Scientist: The target is a right-handed beta helix region from an unclassified Fibrobacter, possibly one domain of a larger protein, and the binder is a nanobody, numbered sequentially along its chain.

Target sequence: MRSKNYENQIFTEKVEVLEGTSTFENCIFEKGVYIKGDNKRHFLVGGVVRANFLSCIFRSKGDEPCVALWTRAQGEFVGCKMSSDDFVPVRIDTGAHGVFRDCSIDYPAKRCGVAIMVAASGDFGNCRFCRFGEDSAEVEPVYFDAHDKEKTRFENCSFCKK

Starting nanobody: QVKLQESGGGLVQPGESLTLSCAVSVRLSSIYSMGWYRQAPGKQREMVASITRSGSTDYLDSVKGRFTVSRDNTKNTVKLQMNSLKPEDTAIYYCNALRDTRGKSKYYWGQGTQVTVSS

How does this design sit on the target?

Colleague: The predictions cannot place it with any confidence. All the structures and effects on binding we discuss come from computation, not experiment. Each candidate is compared with the template, the best design so far.

Scientist: Take arginine in place of Asn96 and methionine in place of Lys104, both in CDR3.

Colleague: Predicted affinity decreases. Neither version has a reliable binding position, so no contacts can explain it. The starting design remains the template.

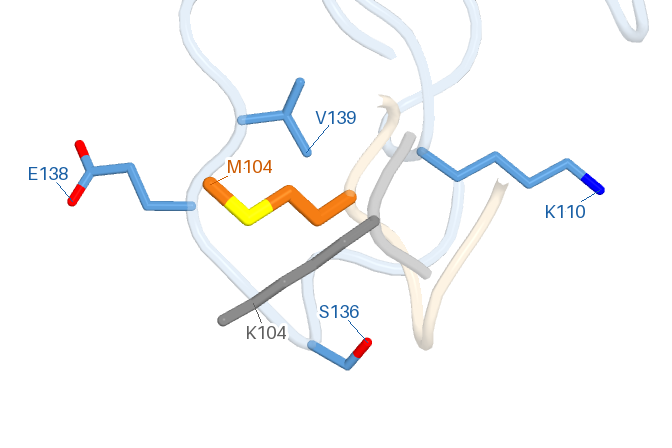
Methionine in place of Lys104 near target Lys110, Ser136, Glu138 and Val139, with the old side chain gray, the new one orange and target residues blue. The close-ups each come from a single predicted structure, whose polar contacts are dashed; the description keeps to bonds found in a majority of the models.

Scientist: What about proline in place of Gly103, in the same loop?

Colleague: Predicted affinity is essentially unchanged. Proline restricts a backbone that glycine leaves flexible, but the placement stays uncertain and the mutation is not kept.

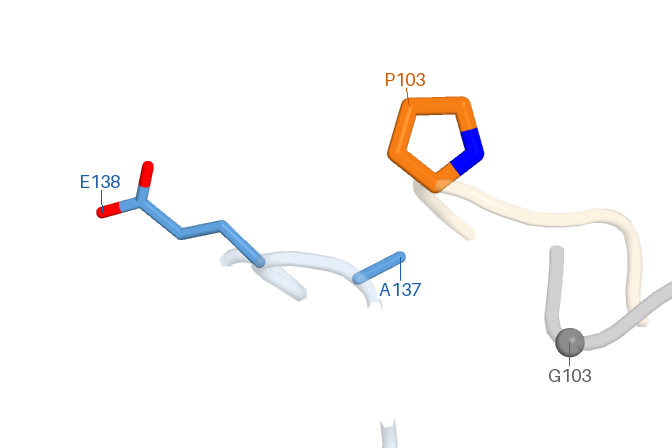
Proline in place of Gly103 near target Ala137 and Glu138, with the old binder laid onto the new pose.

Scientist: And valine in place of Leu98 with proline in place of Tyr107, again in CDR3?

Colleague: The pair leaves predicted affinity about level. There is still no trustworthy interface on which to judge the smaller side chains, and the template stands.

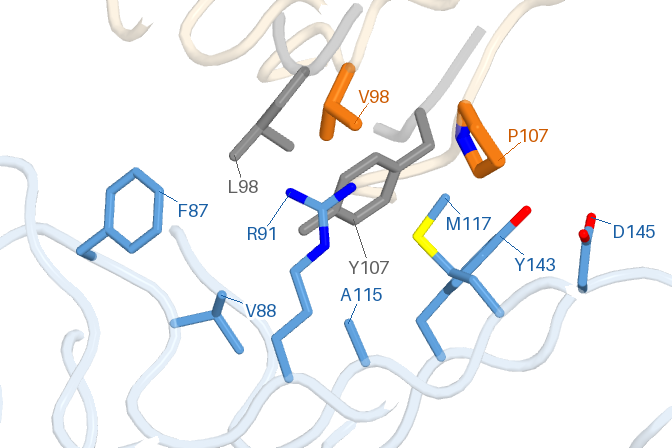
Proline in place of Tyr107 and valine in place of Leu98, with target Phe87, Arg91, Met117 and Tyr143.

Scientist: Suppose we put tryptophan in place of Tyr32 in CDR1 and histidine in place of Ser54 in CDR2.

Colleague: That decreases predicted affinity, so both are dropped. Each adds bulk, but with the pose unresolved I cannot blame a particular clash.

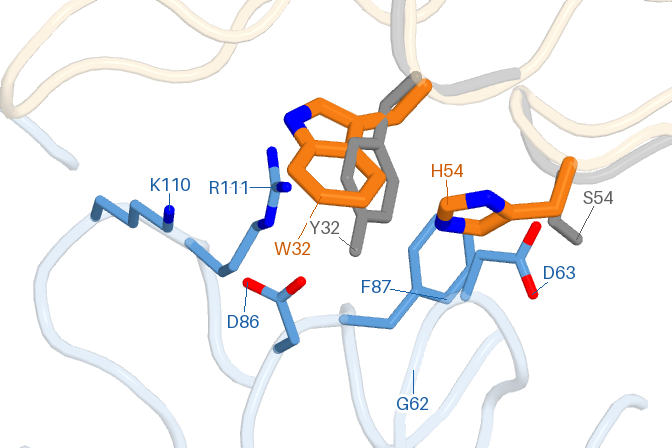
Tryptophan in place of Tyr32 and histidine in place of Ser54, with target Gly62, Asp63, Asp86 and Phe87.

Scientist: How about tyrosine in place of Ser33 in CDR1 and phenylalanine in place of Tyr107 in CDR3?

Colleague: Predicted affinity increases, and the nanobody now settles into a defined position. Tyr33 lies against target Phe87 and Arg91, while Phe107 rests on target Ala115, Met117 and Tyr143. Aromatic rings plausibly suit these largely nonpolar surfaces, though either mutation could be responsible. This becomes the template.

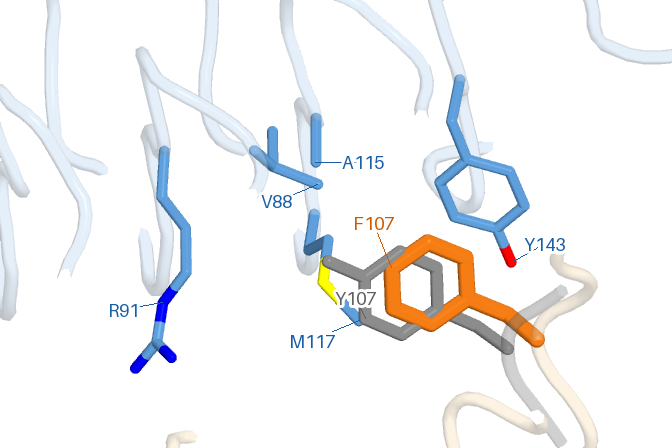
Phenylalanine in place of Tyr107, with target Arg91, Ala115, Met117 and Tyr143.

Scientist: In CDR2, what comes of glycine in place of Thr52, arginine in place of Ser54 and threonine in place of Ser56?

Colleague: Together they increase predicted affinity, and all are carried forward. Position 52 gives up its hydrogen bond to target Asp63, but Thr56 makes one where serine only grazed it. Arg54 loses serine's side-chain bond to Asp63, keeps the backbone one, and adds a salt bridge to target Asp86.

The binder's Arg53 and Gly55 also gain backbone hydrogen bonds to Asp63, and its Tyr59 gains one to target Lys36, although its Met47 leaves target Asp93. The loop seems to fit this acidic patch better, but no single mutation can take the credit.

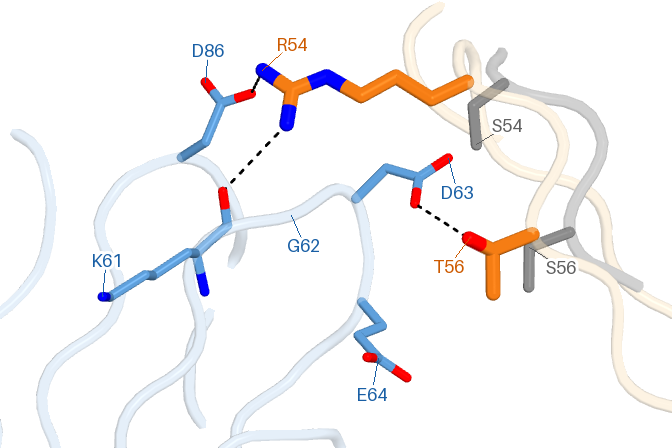
Arginine in place of Ser54 and threonine in place of Ser56, with target Gly62, Asp63, Glu64 and Asp86.

Scientist: Now leucine in place of Tyr33 in CDR1, with aspartate in place of Gly55 in CDR2.

Colleague: Predicted affinity decreases, and the template stays. Leucine still meets target Phe87 but no longer reaches target Arg91. Asp55 loses glycine's backbone hydrogen bond to target Asp63 and brings a negative charge near it. Either change could account for the loss.

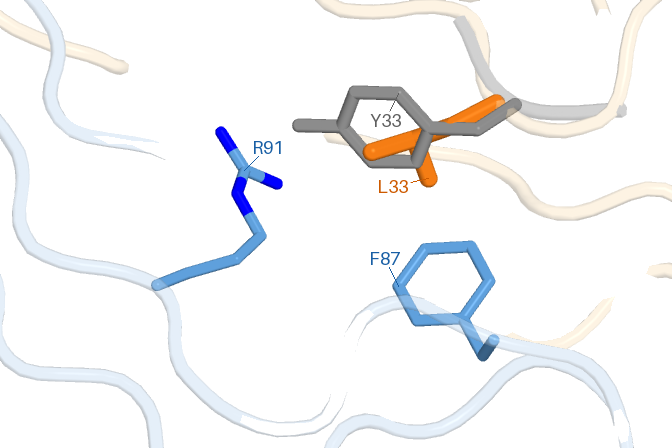
Leucine in place of Tyr33, with target Phe87 and Arg91.

Scientist: What does phenylalanine in place of Ser105 do in CDR3?

Colleague: It increases predicted affinity and joins the template. Serine made a hydrogen bond to the backbone of target Lys110. The ring instead nestles among target Val88, Arg111, Cys112, Val139 and Tyr143, and covering that mostly hydrophobic patch probably outweighs the lost bond. Elsewhere, binder Tyr32 gains a hydrogen bond to the backbone of target Gly62, while binder Phe107 loses contact with target Ala115.

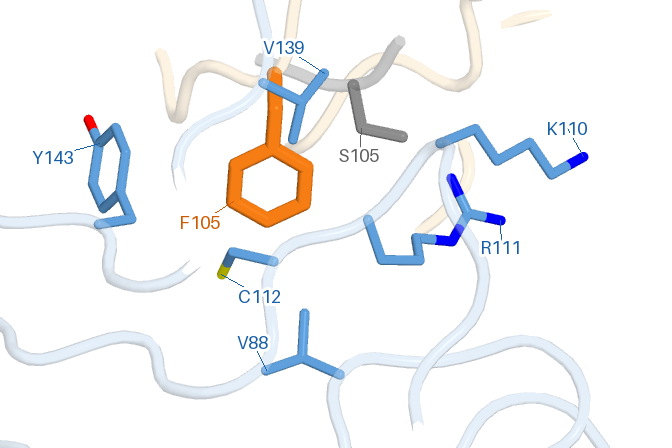
Phenylalanine in place of Ser105, with target Val88, Lys110, Arg111, Cys112, Val139 and Tyr143.

Scientist: And methionine in place of Tyr32, in CDR1?

Colleague: There is no real change in predicted affinity. Methionine keeps tyrosine's packing against target Asp63, Asp86, Phe87 and Arg111 but loses its hydrogen bonds to Gly62 and Asp86. Among other shifts, binder Arg53 gains a salt bridge to target Asp86 and binder Asp100 loses one to target Lys110. Packing may matter more than the hydroxyl here, or the changes may cancel. Tyr32 stays.

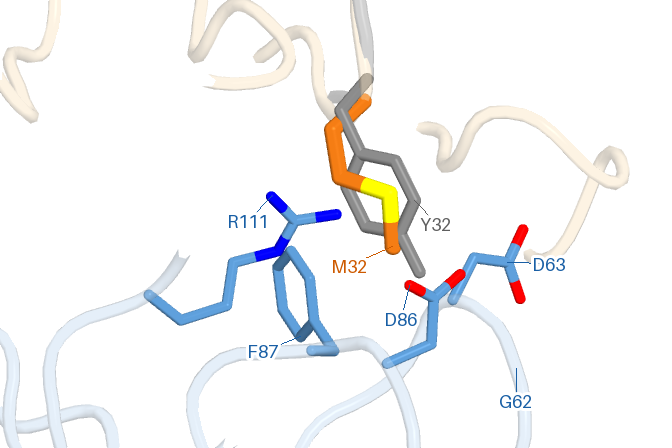
Methionine in place of Tyr32, with target Gly62, Asp63, Asp86, Phe87 and Arg111.

Scientist: Back in CDR3, consider phenylalanine in place of Gly103.

Colleague: Here predicted affinity decreases. Glycine skims target Glu138 and Val139, and the ring merely skims target Ser136 and Ala137. Binder Arg102 gains a salt bridge to target Asp135 and binder Asp58 meets target Trp70, so the contacts do not explain the loss. Perhaps the large hydrophobic side chain finds nowhere to bury itself. Glycine is retained.

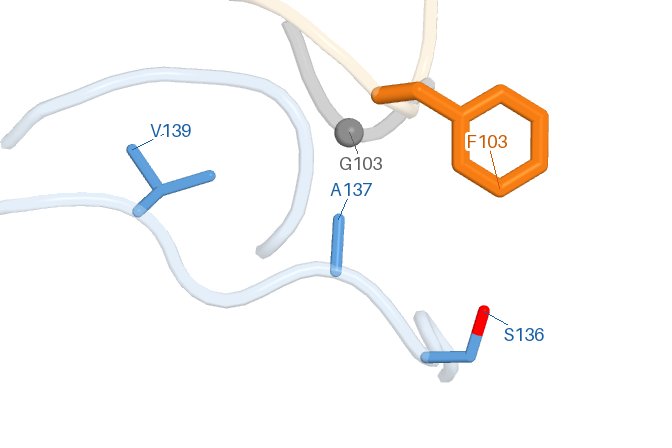
Phenylalanine in place of Gly103, with target Ser136, Ala137 and Val139.

Scientist: What about leucine in place of Thr57 in CDR2, together with valine in place of Leu98 in CDR3?

Colleague: Predicted affinity decreases sharply, and the pose becomes uncertain again. In the template, Thr57 only brushes target Lys14, while Leu98 leans on target Phe87. Shortening Leu98 might weaken that contact, but the mutations cannot be separated, and valine's earlier appearance lacked a reliable interface. Neither is kept.

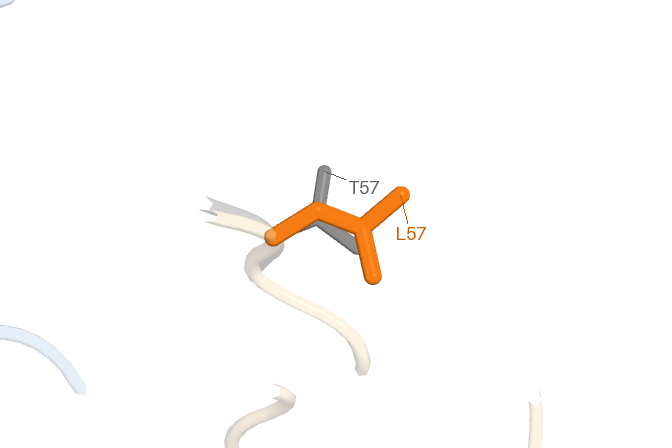
Leucine in place of Thr57, with no target residue close enough to be drawn.

Scientist: And glutamine in place of Thr57, alone?

Colleague: With that, predicted affinity increases, giving a new template. Glutamine has just the same glancing contact with target Lys14 as threonine, so the contacts offer no explanation.

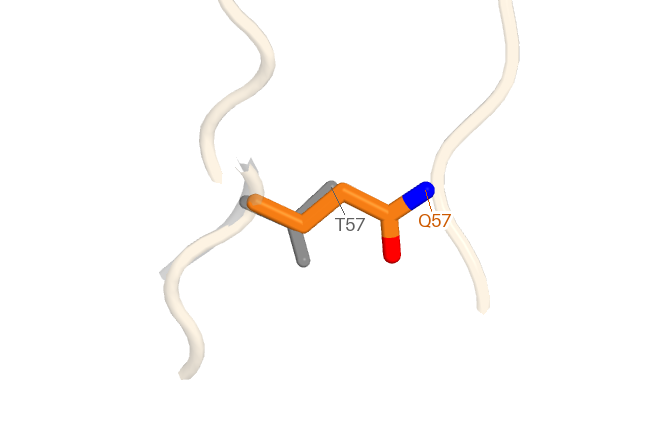
Glutamine in place of Thr57, with no target residue near enough to be shown.

Scientist: Next door in CDR2, how does methionine in place of Asp58 fare?

Colleague: There is a large decrease in predicted affinity. Aspartate forms salt bridges with target Lys14 and Lys36, despite the like charge of target Glu16 nearby. Methionine lies against target Tyr34, Lys36 and Trp70 but cannot pair with a charge. Framework contacts shift too, with binder Gln44 losing target Asn39 and Arg72. The salt bridges appear to be worth more than the added packing, so Asp58 stays.

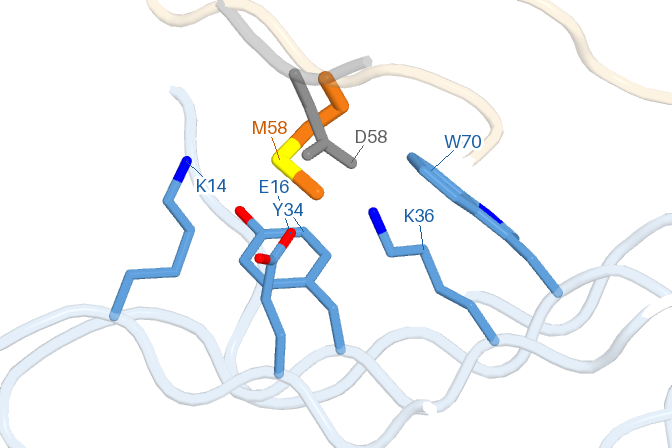
Methionine in place of Asp58, with target Lys14, Glu16, Tyr34, Lys36 and Trp70.

Scientist: What if methionine in place of Asp58 comes with alanine in place of Leu98 in CDR3?

Colleague: Predicted affinity decreases against the template, though less steeply. Met58 again lacks the salt bridges, Ala98 loses target Phe87, and binder Tyr32 loses its hydrogen bonds. Binder Asp61 picks up a salt bridge to target Lys36, which may partly compensate. The pair is dropped, and the milder loss cautions against calling Leu98 indispensable.

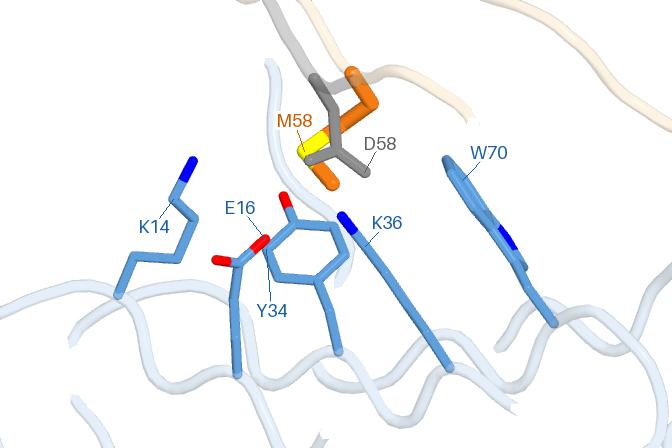
Methionine in place of Asp58 in this candidate, with target Lys14, Glu16, Tyr34, Lys36 and Trp70.

Scientist: Take aspartate in place of Lys106, in CDR3.

Colleague: Predicted affinity decreases steeply, so lysine stays. Both side chains make only marginal contact with target Tyr143, which explains little. Farther off, binder Tyr32 loses target Gly62 and Asp63, and binder Tyr37 trades target Thr94 for Val118. Reversing the charge between Phe105 and Phe107 may shift how the nanobody sits.

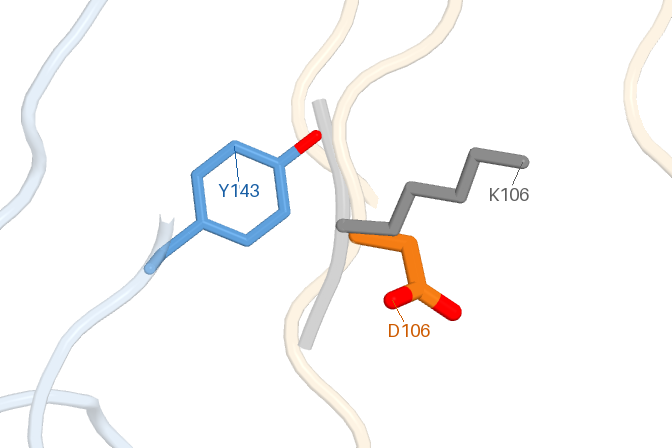
Aspartate in place of Lys106, with target Tyr143.

Scientist: How about asparagine in place of Tyr32 and threonine in place of Tyr33 in CDR1, plus serine in place of Thr56 in CDR2?

Colleague: The decrease in predicted affinity is large, and no dependable pose remains. The template's tyrosines cover target Phe87 and hydrogen-bond to target Gly62, Asp86 and Arg91, while Thr56 holds target Asp63 and touches Glu64. Smaller side chains probably leave too much of that surface unfilled, though I cannot apportion the loss. None is kept.

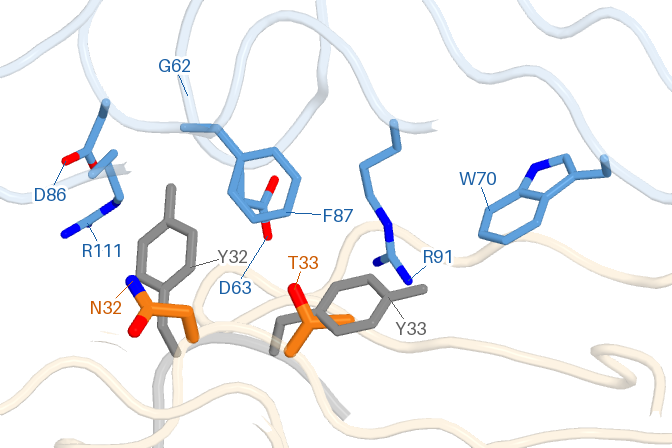
Asparagine in place of Tyr32 and threonine in place of Tyr33, with target Asp63, Asp86, Phe87, Arg91 and Arg111.

Scientist: And isoleucine in place of Leu28 in CDR1, with lysine in place of Arg53 in CDR2?

Colleague: Predicted affinity increases, and both are adopted. Position 28 has no lasting target contact either way. Lys53 makes a backbone hydrogen bond to target Asp63, which arginine only grazes in the template. That may reflect a better-seated loop, but an indirect effect of Ile28 is also possible.

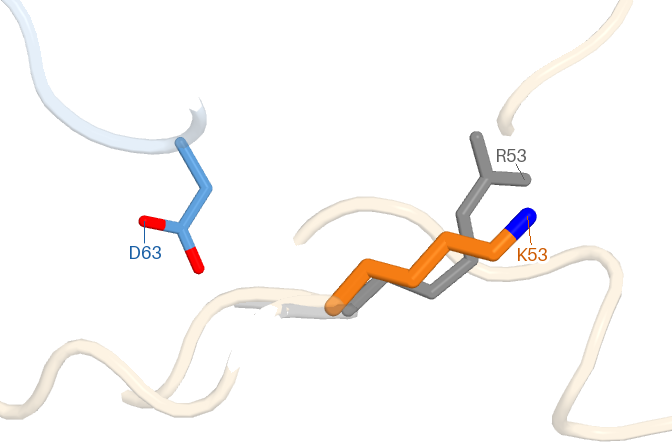
Lysine in place of Arg53, with target Asp63.

Scientist: Which design comes out best overall?

Colleague: That one, with a confidently modelled interface and far higher predicted affinity than the start. It carries Ile28, Tyr33, Gly52, Lys53, Arg54, Thr56, Gln57, Phe105 and Phe107.

Final nanobody: QVKLQESGGGLVQPGESLTLSCAVSVRISSIYYMGWYRQAPGKQREMVASIGKRGTQDYLDSVKGRFTVSRDNTKNTVKLQMNSLKPEDTAIYYCNALRDTRGKFKFYWGQGTQVTVSS

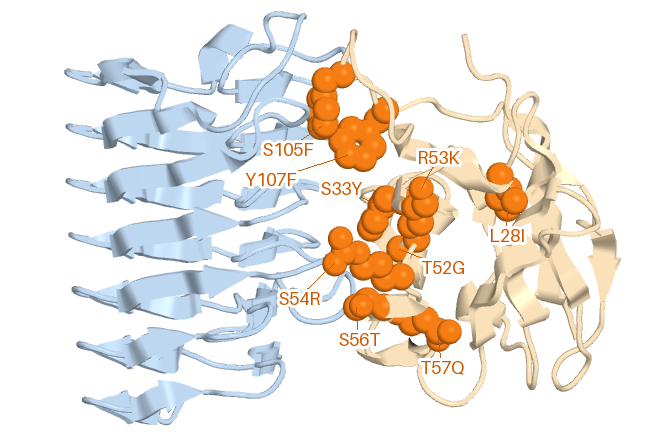
The whole final complex, with the target pale blue, the binder pale orange and side chains that differ from the start as orange spheres.

Scientist: So what does this target want from a binder?

Colleague: The predictions favor aromatic side chains at binder positions 105 and 107, over the hydrophobic surface around target Val88, Met117, Val139 and Tyr143. They favor tyrosine at 33 against target Phe87 and Arg91, with a sizeable neighbor at 32, where methionine does about as well as tyrosine.

In CDR2, they favor a loop whose backbone at 53 to 56 hydrogen-bonds to target Asp63, with arginine at 54 for target Asp86 and aspartate at 58 for target Lys14 and Lys36. Glutamine at 57 is preferred for unclear reasons. The unchanged Asp100 pairs with target Lys110 and Arg111, and the framework contributes too, with binder Tyr37 and Met47 on target Trp70 and binder Trp109 on target Met117 and Val118.

They argue against swapping the charge at 58 for a hydrophobic side chain, making 106 acidic, or putting a large ring at 103. Shrinking 32 and 33, aspartate at 55, and leucine at 57 with valine at 98 also look unfavorable, although that evidence comes only from combined mutations.